Researcher: A phenylalanine sits amid leucines, isoleucines and lysines on a helix of our target, a DUF6884 domain-containing protein. A 63-residue minibinder faces it.

The target sequence, possibly a single domain, is: MAKIVLLSCTKAKLDKPAPAQDLYSPSPMFQKTKAYGESLKPDKMYILSAKHHLVPLDKELEPYDMTLKDFNKPQKEQWAETVVSQMNDRGVKPESDTFVLLAGSEYIKPLRDHIPEENIINPMNGKRMGERLSWLNSQIKQLKEAFIKLKKRIYEILK

The starting binder is: QDEEEAIEIIKEMKKYLKVFGGDKELVKELEEVIEIIEEKTDDEKMLKKLKSLKKKLKKIMKQ

Computed backbone of the complex, before any changes:
């Protein structure tokens, strides 16, 4: 029913409190993933945080040093259950909404048991970090080219 | 008619600003197009829409 985009937090963070979208801005991967995610025109967009779970982009957060990579299996499952609880609190529905997962595999894996496969879109599935950056750059380049083509079309209309 | 089509294209381009709000080159290109349309139309409703769009773009440029 709704289109939901999920970004992941990154290890690189600002060293001061900031809205979540700015806290992770030192990461080029985060910036490019966010730009691509916004291009999909989702109904809702969130950041998956190891510490704070399901985070709105404008939520003020303090920097933290925590990664899901260091969690054991029970901790990852508890993390996922908390994310789903927060989804429910916000009217996000795993059984009916479409999820575009732009997060790293460590964040996606614990969530897969909670979201039907038919509701998941993972466009970078199986790509390594360098391949993810290259793919994102290509998507962003295509968006910029589309923008320039629209400008040229206006110019021709008004000529 | 042609100006109306151009306004719809500008609205589509505005959606990209959410993605590219930090790219001042693209914002300047959109401002340039709006000014061209302003020169070609006498329609007061259209000029009012264009003026509102320019204000929004100038706010983006300040960031």
């Amino acid at each position: 029913m709704a289109k939901i985009v999920l970004l992941s937090c990154t290890k690189a963070k600002l060293d001061k409190p900031a809205p979540a979208q700015d806290l992770y801005s030192p990461s080029p991967m985060f910036q490019k993933t966010k730009a691509y995610g916004e291009s999909l025109k989702p109904d809702k967009m969130y950041i998956l945080s190891a510490k704070h779970h399901l985070v709105p982009l404008d939520k003020e957060l303090e920097p933290y040093d925590m990664t899901l990579k260091d969690f054991n299996k029970p901790q990852k499952e508890q993390w996922a259950e908390t994310v789903v609880s927060q989804m429910n609190d916000r009217g996000v529905k795993p059984e009916s909404d479409t999820f575009v997962l732009l997060a790293g595999s460590e964040y996606i894996k614990p969530l897969r048991d909670h979201i039907p496969e038919e509701n998941i879109i993972n466009p970078m599935n199986g790509k390594r970090m360098g391949e993810r950056l290259s793919w994102l750059n290509s998507q962003i380049k295509q968006l910029k080219e589309a923008f320039i083509k629209l400008k040229k079309r206006i110019y021709e209309i008004l000529k | 008619q042609d100006e109306e089509e151009a306004i719809e294209i500008i609205k589509e381009m505005k959606k990209y600003l959410k993605v590219f709000g930090g790219d001042k080159e693209l914002v300047k290109e959109l401002e340039e197009v709006i000014e061209i349309i302003e020169e070609k139309t006498d329609d007061e409703k259209m000029l009012k829409k264009l003026k509102s769009l320019k204000k929004k773009l100038k706010k983006i440029m300040k960031q």

Modeller: That residue is the target's Phe147, and the binder meets the site with two helices and their connecting loop. All structures and outcomes here are computed predictions, so real binding may differ. Every mutation is in the binder, and each design is built on and compared with the reference, the best so far.

Researcher: What comes of tyrosine 16 to phenylalanine with glycine 22 to tyrosine?

Modeller: The pair is predicted to improve binding and becomes the reference. In the first helix, position 16 keeps the target's Phe147 but loses Leu143 and Leu150. In the loop, Tyr22 reaches the target's Gln31 and Ala35, where glycine made no steady contact. Added loop contact or shedding a hydroxyl amid nonpolar neighbours could explain it.

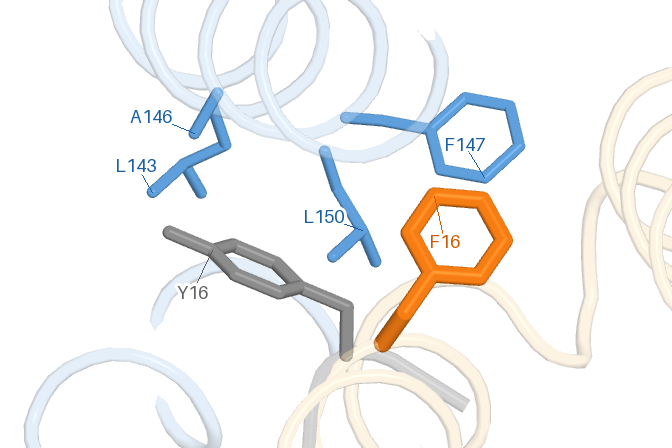
Tyrosine 16 to phenylalanine near target Leu143, Phe147 and Leu150, with the old side chain gray, the new orange and the target blue. Only one of the repeated predictions is pictured each time, with dashes for its possible hydrogen bonds; the description keeps to bonds found in a majority of the models.

Researcher: And valine 19 to isoleucine with tyrosine 22 to glutamate?

Modeller: Predicted binding is about unchanged, so the reference stays. Ile19, in the first helix, touches the target's Ala35, Glu38 and Ser39 as valine does, while Glu22 gives up tyrosine's contacts. A gain and a loss may cancel.

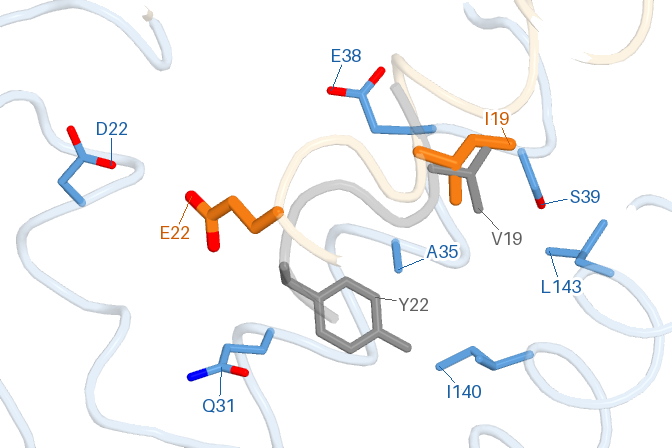
Valine 19 to isoleucine and tyrosine 22 to glutamate near target Gln31, Ala35 and Glu38.

Researcher: Suppose valine 19 to isoleucine comes with aspartate 2 to arginine and isoleucine 37 to methionine?

Modeller: This design is predicted to bind better, and all three carry forward. Ile19 keeps the same partners, Arg2 grazes the target's Ile157, and Met37, in the second helix, adds target Leu158 to Ile154. Longer reach may help, though no single mutation can be credited.

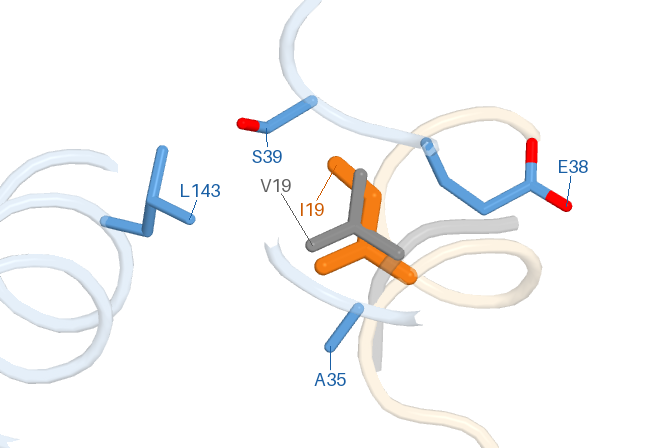
Valine 19 to isoleucine near target Ala35, Glu38 and Ser39.

Researcher: What about isoleucine 9 to alanine and lysine 15 to leucine?

Modeller: They are predicted to improve binding greatly, giving a new reference. Leu15 rests against the target's Lys41, removing a pairing of like charges. Ala9 keeps only target Ile154, losing Leu150 and Arg153, but the binder's Glu12 now forms a salt bridge with Arg153, and Phe16 gains target Ala146 and Leu150. Less repulsion and less bulk may let the helix settle.

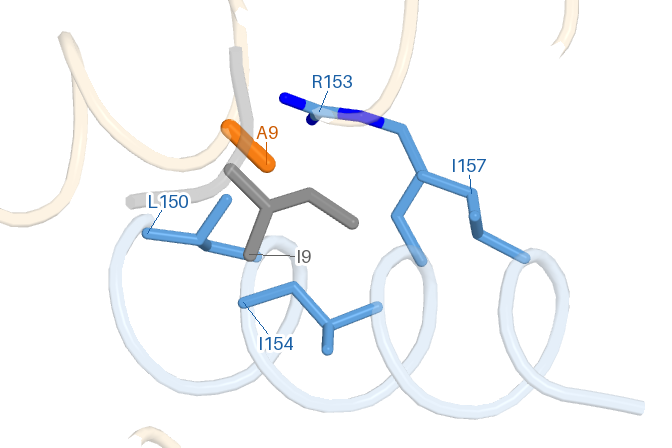
Isoleucine 9 to alanine near target Leu150, Arg153 and Ile154.

Researcher: In the second helix, glutamate 29 to tryptophan and valine 33 to leucine?

Modeller: The result is far inferior by the score. Trp29 still touches the target's Phe147 but cannot keep the salt bridge to Lys151. Leu33 adds target Tyr155 to Lys151 and Ile154, apparently too little compensation.

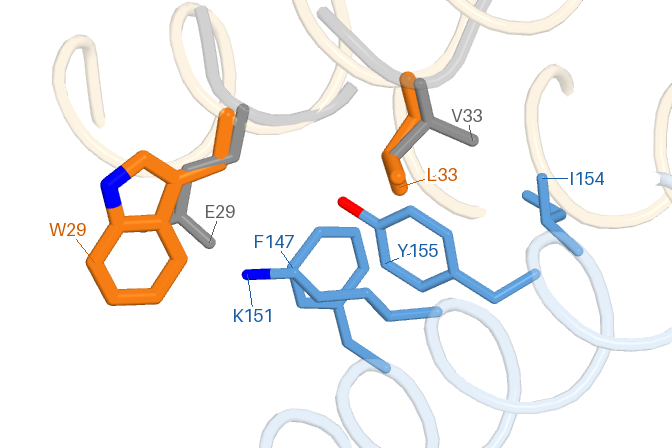
Glutamate 29 to tryptophan and valine 33 to leucine near target Phe147, Lys151 and Tyr155.

Researcher: Lysine 18 to tyrosine, with glutamate 29 to phenylalanine?

Modeller: Predicted binding is much worse, and no reliable placement emerges. In the reference, Lys18 lies against the target's Glu38 and Glu29 pairs with its Lys151, so losing complementary charges is a plausible cause.

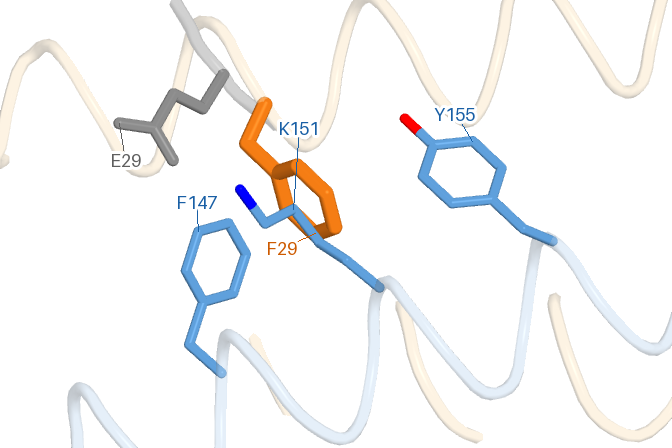
Glutamate 29 to phenylalanine, overlaid on the reference pose, near target Phe147 and Lys151.

Researcher: How do alanine 6 to phenylalanine and phenylalanine 16 to leucine fare?

Modeller: They are predicted to impair binding severely. Phe6 covers the target's Ile157 and Leu158, whereas alanine only brushes Ile157. Leu16 keeps target Phe147 and Leu150 but loses Ala146, and the binder's Ile19 and Tyr22 also shed contacts. The new bulk may shift the helix, or leucine may fill its space poorly.

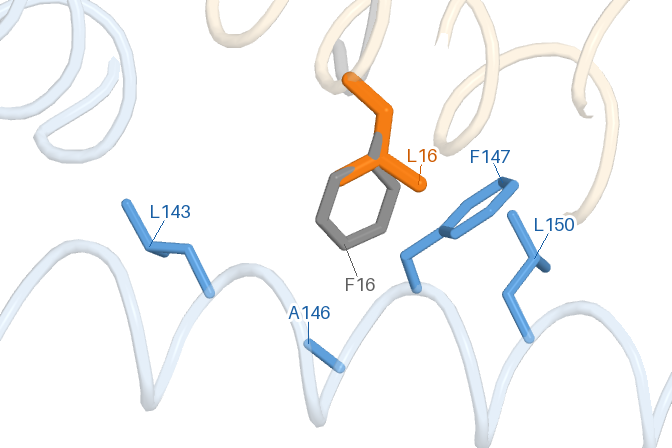
Phenylalanine 16 to leucine near target Ala146, Phe147 and Leu150.

Researcher: Phenylalanine 20 to methionine and isoleucine 36 to alanine?

Modeller: That design is predicted to bind far worse. Met20 keeps the target's Leu143 and Lys144 and adds Phe147, but Ala36 only skims target Tyr155, where isoleucine sits firmly. The binder's Glu12 also loses its salt bridge. Both smaller side chains may fit less snugly.

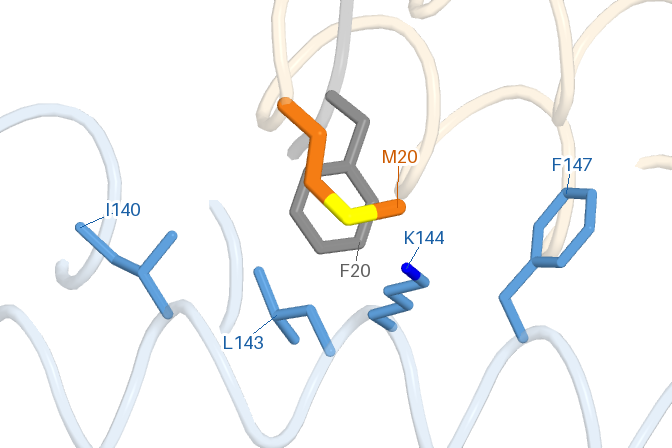
Phenylalanine 20 to methionine near target Leu143, Lys144 and Phe147.

Researcher: What happens with leucine 15 to glutamate and isoleucine 19 to phenylalanine?

Modeller: The pair is far inferior by the score, with no dependable pose. Glutamate might seem suited to the target's Lys41, which leucine touches, but a ring may be too large for Ile19's place among target Ala35, Glu38, Ser39 and Leu143.

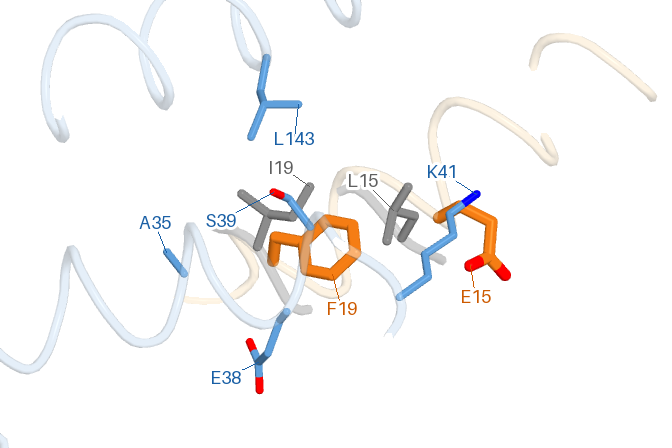
Leucine 15 to glutamate and isoleucine 19 to phenylalanine near target Ala35, Ser39 and Lys41.

Researcher: And glutamate 12 to glutamine with phenylalanine 16 to aspartate?

Modeller: These are predicted to impair binding. Gln12 keeps the target's Leu150 but loses the bridge to Arg153, which the binder's Glu5 takes over. Asp16 retains only target Phe147, and its charge probably suits that nonpolar patch poorly.

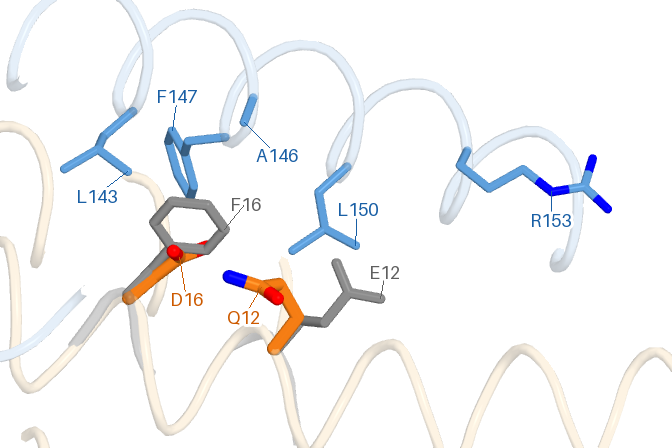
Glutamate 12 to glutamine and phenylalanine 16 to aspartate near target Phe147, Leu150 and Arg153.

Researcher: Glutamate 5 to methionine, plus phenylalanine 20 to leucine?

Modeller: Binding is predicted to be far worse. Position 5 still touches the target's Ile157, and position 20 its Leu143 and Lys144, so these contacts don't explain it. Elsewhere, the binder's Glu12 trades target Arg153 for Lys41, suggesting a shifted helix.

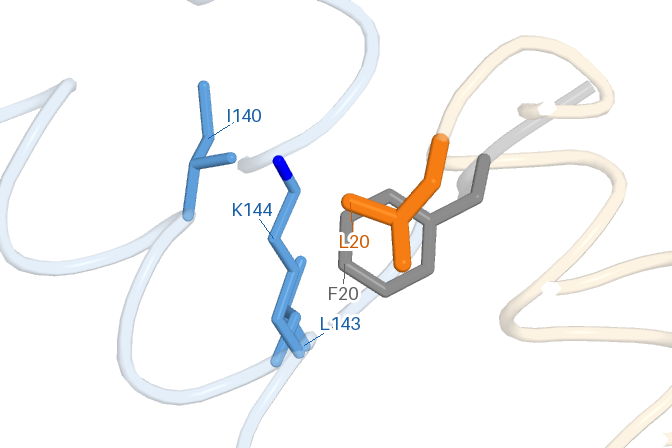
Phenylalanine 20 to leucine near target Ile140, Leu143 and Lys144.

Researcher: What of tyrosine 22 to serine and glutamate 31 to valine?

Modeller: A large impairment of binding is predicted. Ser22 loses the target's Gln31 and Ala35, while binder position 31 has no lasting contact either way. Tyrosine's loss may matter, but the design with Glu22 holds level, so valine could also be unsettling the second helix.

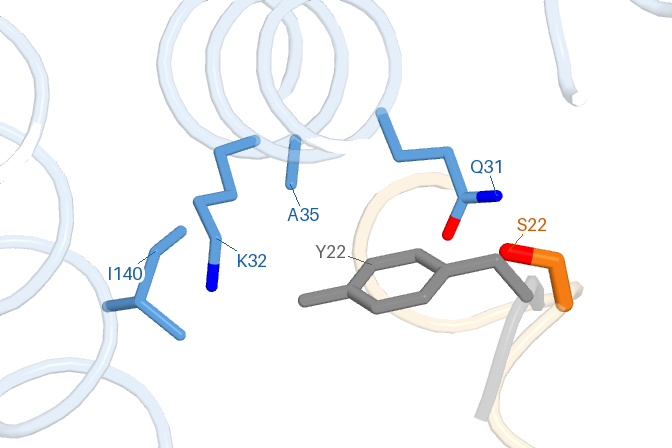
Tyrosine 22 to serine near target Gln31 and Ala35.

Researcher: Glutamate 12 to histidine with methionine 13 to phenylalanine?

Modeller: This one is inferior by the score. His12 keeps the target's Leu150 but cedes the Arg153 bridge to the binder's Glu5. Position 13 swaps target Ile154 for Leu150, and Phe16 loses target Ala146 and Leu150, perhaps crowded by the new ring.

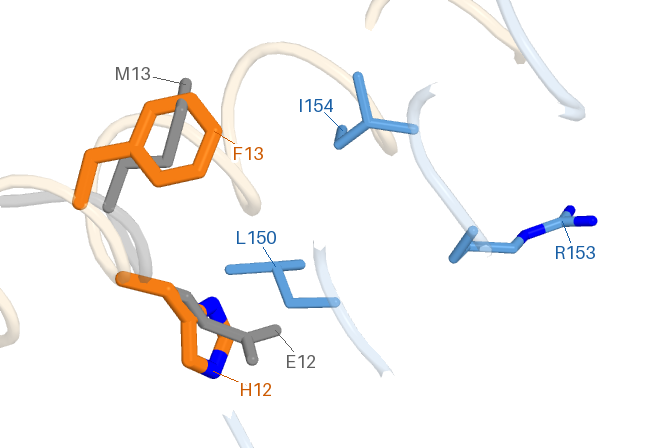
Glutamate 12 to histidine and methionine 13 to phenylalanine near target Leu150, Arg153 and Ile154.

Researcher: How about alanine 9 to phenylalanine and leucine 30 to alanine?

Modeller: The design is predicted to bind much worse. Position 9 still meets the target's Ile154 and position 30 its Phe147, but the binder's Arg2 and Glu5 lose their contacts with target Ile157. The ring may lever that end away, while Ala30 may leave a gap.

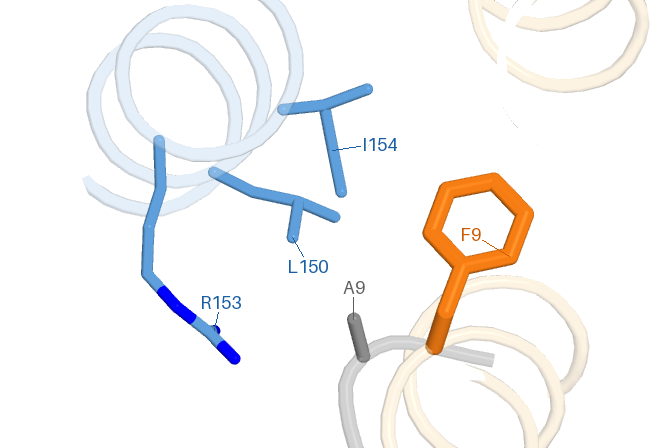
Alanine 9 to phenylalanine near target Leu150, Arg153 and Ile154.

Researcher: Lysine 18 to proline and tyrosine 22 to lysine?

Modeller: They are predicted to impair binding heavily, leaving the pose uncertain. The original residues touch the target's Glu38, Gln31 and Ala35. Proline also lacks a backbone hydrogen-bond donor and may break the first helix.

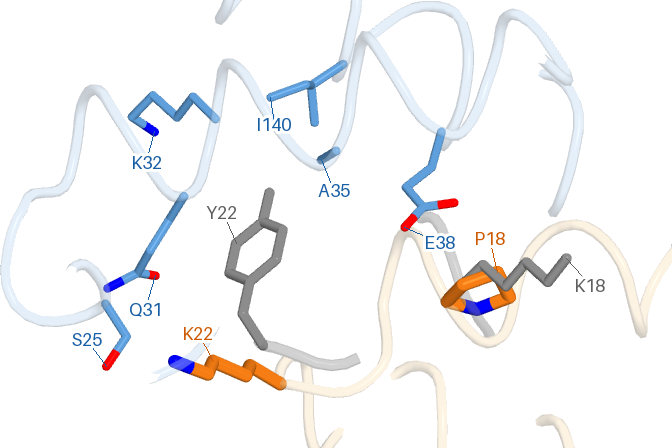
Lysine 18 to proline and tyrosine 22 to lysine near target Gln31, Ala35 and Glu38.

Researcher: And lysine 18 to histidine with glutamate 29 to tyrosine?

Modeller: That is far inferior by the score, without a trustworthy pose. Once more, rings replace the charges facing the target's Glu38 and Lys151, which suggests that at least one of those charges matters.

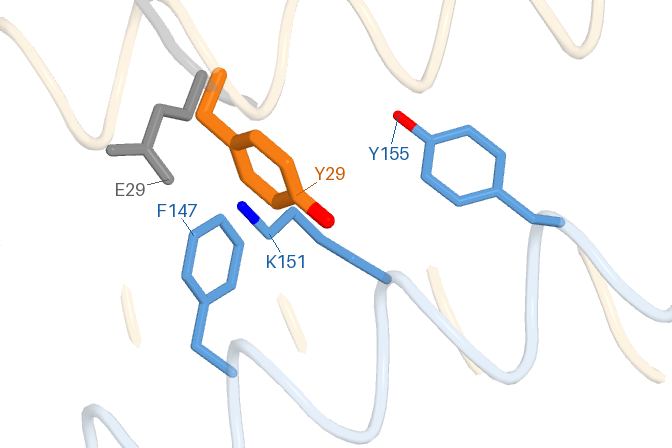
Glutamate 29 to tyrosine, overlaid on the reference pose, near target Phe147 and Lys151.

Researcher: Phenylalanine 20 to glutamate, with isoleucine 36 to phenylalanine?

Modeller: Much worse binding is predicted, and the placement is unresolved. Glu20 would put a charge where the ring meets the target's Leu143 and Lys144, and Phe36 may crowd isoleucine's partner, target Tyr155.

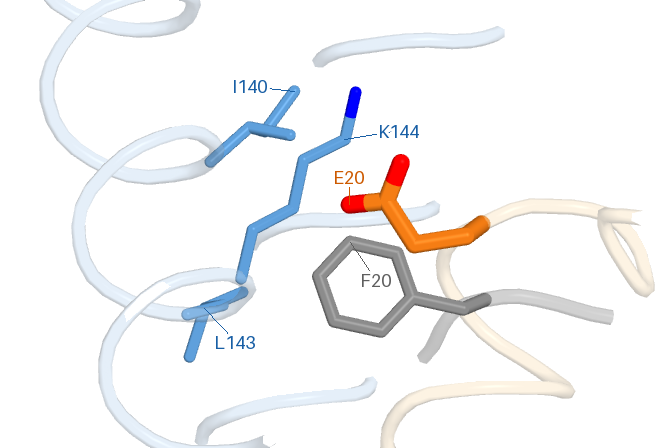
Phenylalanine 20 to glutamate near target Ile140, Leu143 and Lys144.

Researcher: What about methionine 13 to leucine and leucine 26 to isoleucine?

Modeller: This design is superior by the score and becomes the reference. Leu13 adds the target's Leu150 to Ile154, while Ile26 keeps target Lys144 and Phe147. The binder's Met37 loses target Leu158. Branched leucine may fit the nonpolar strip better, though the two mutations aren't separated.

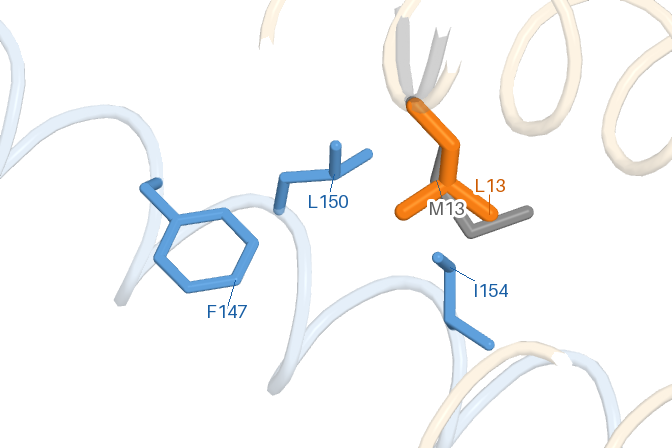
Methionine 13 to leucine near target Phe147, Leu150 and Ile154.

Researcher: Which design is best overall?

Modeller: That one. It has a confidently modelled interface and is predicted to bind far better than the start.

Its sequence is: QREEEAIEAIKELKLFLKIFGYDKEIVKELEEVIEIMEEKTDDEKMLKKLKSLKKKLKKIMKQ

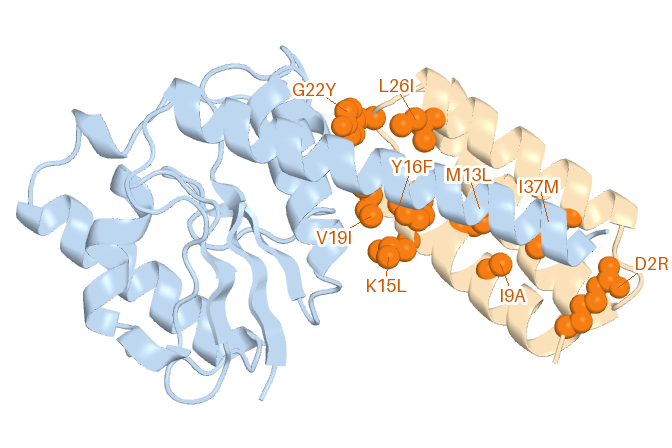
The final complex, with the target pale blue, the binder pale orange and side chains differing from the start as orange spheres.

Researcher: So what does this target want from a binder?

Modeller: The predictions favor closely fitted nonpolar side chains along the target's Leu143, Phe147, Leu150 and Ile154. The binder supplies phenylalanines at 16 and 20, a small Ala9, and aliphatic Leu13, Ile26, Leu30, Val33 and Met37, with Ile36 against target Tyr155. Ile19 and Tyr22 cover the neighbouring helix around target Ala35, and Arg2 hydrogen-bonds to the backbone at the target's end.

Around that core, they favor binder Glu12 facing target Arg153, Glu29 facing Lys151, Lys18 near Glu38, and leucine over lysine at 15, beside Lys41. They disfavor designs that add rings at binder positions 6, 9, 13, 19, 29 or 36, replace either core phenylalanine, or remove those complementary charges. Since the mutations come in groups, each single-position preference remains an inference.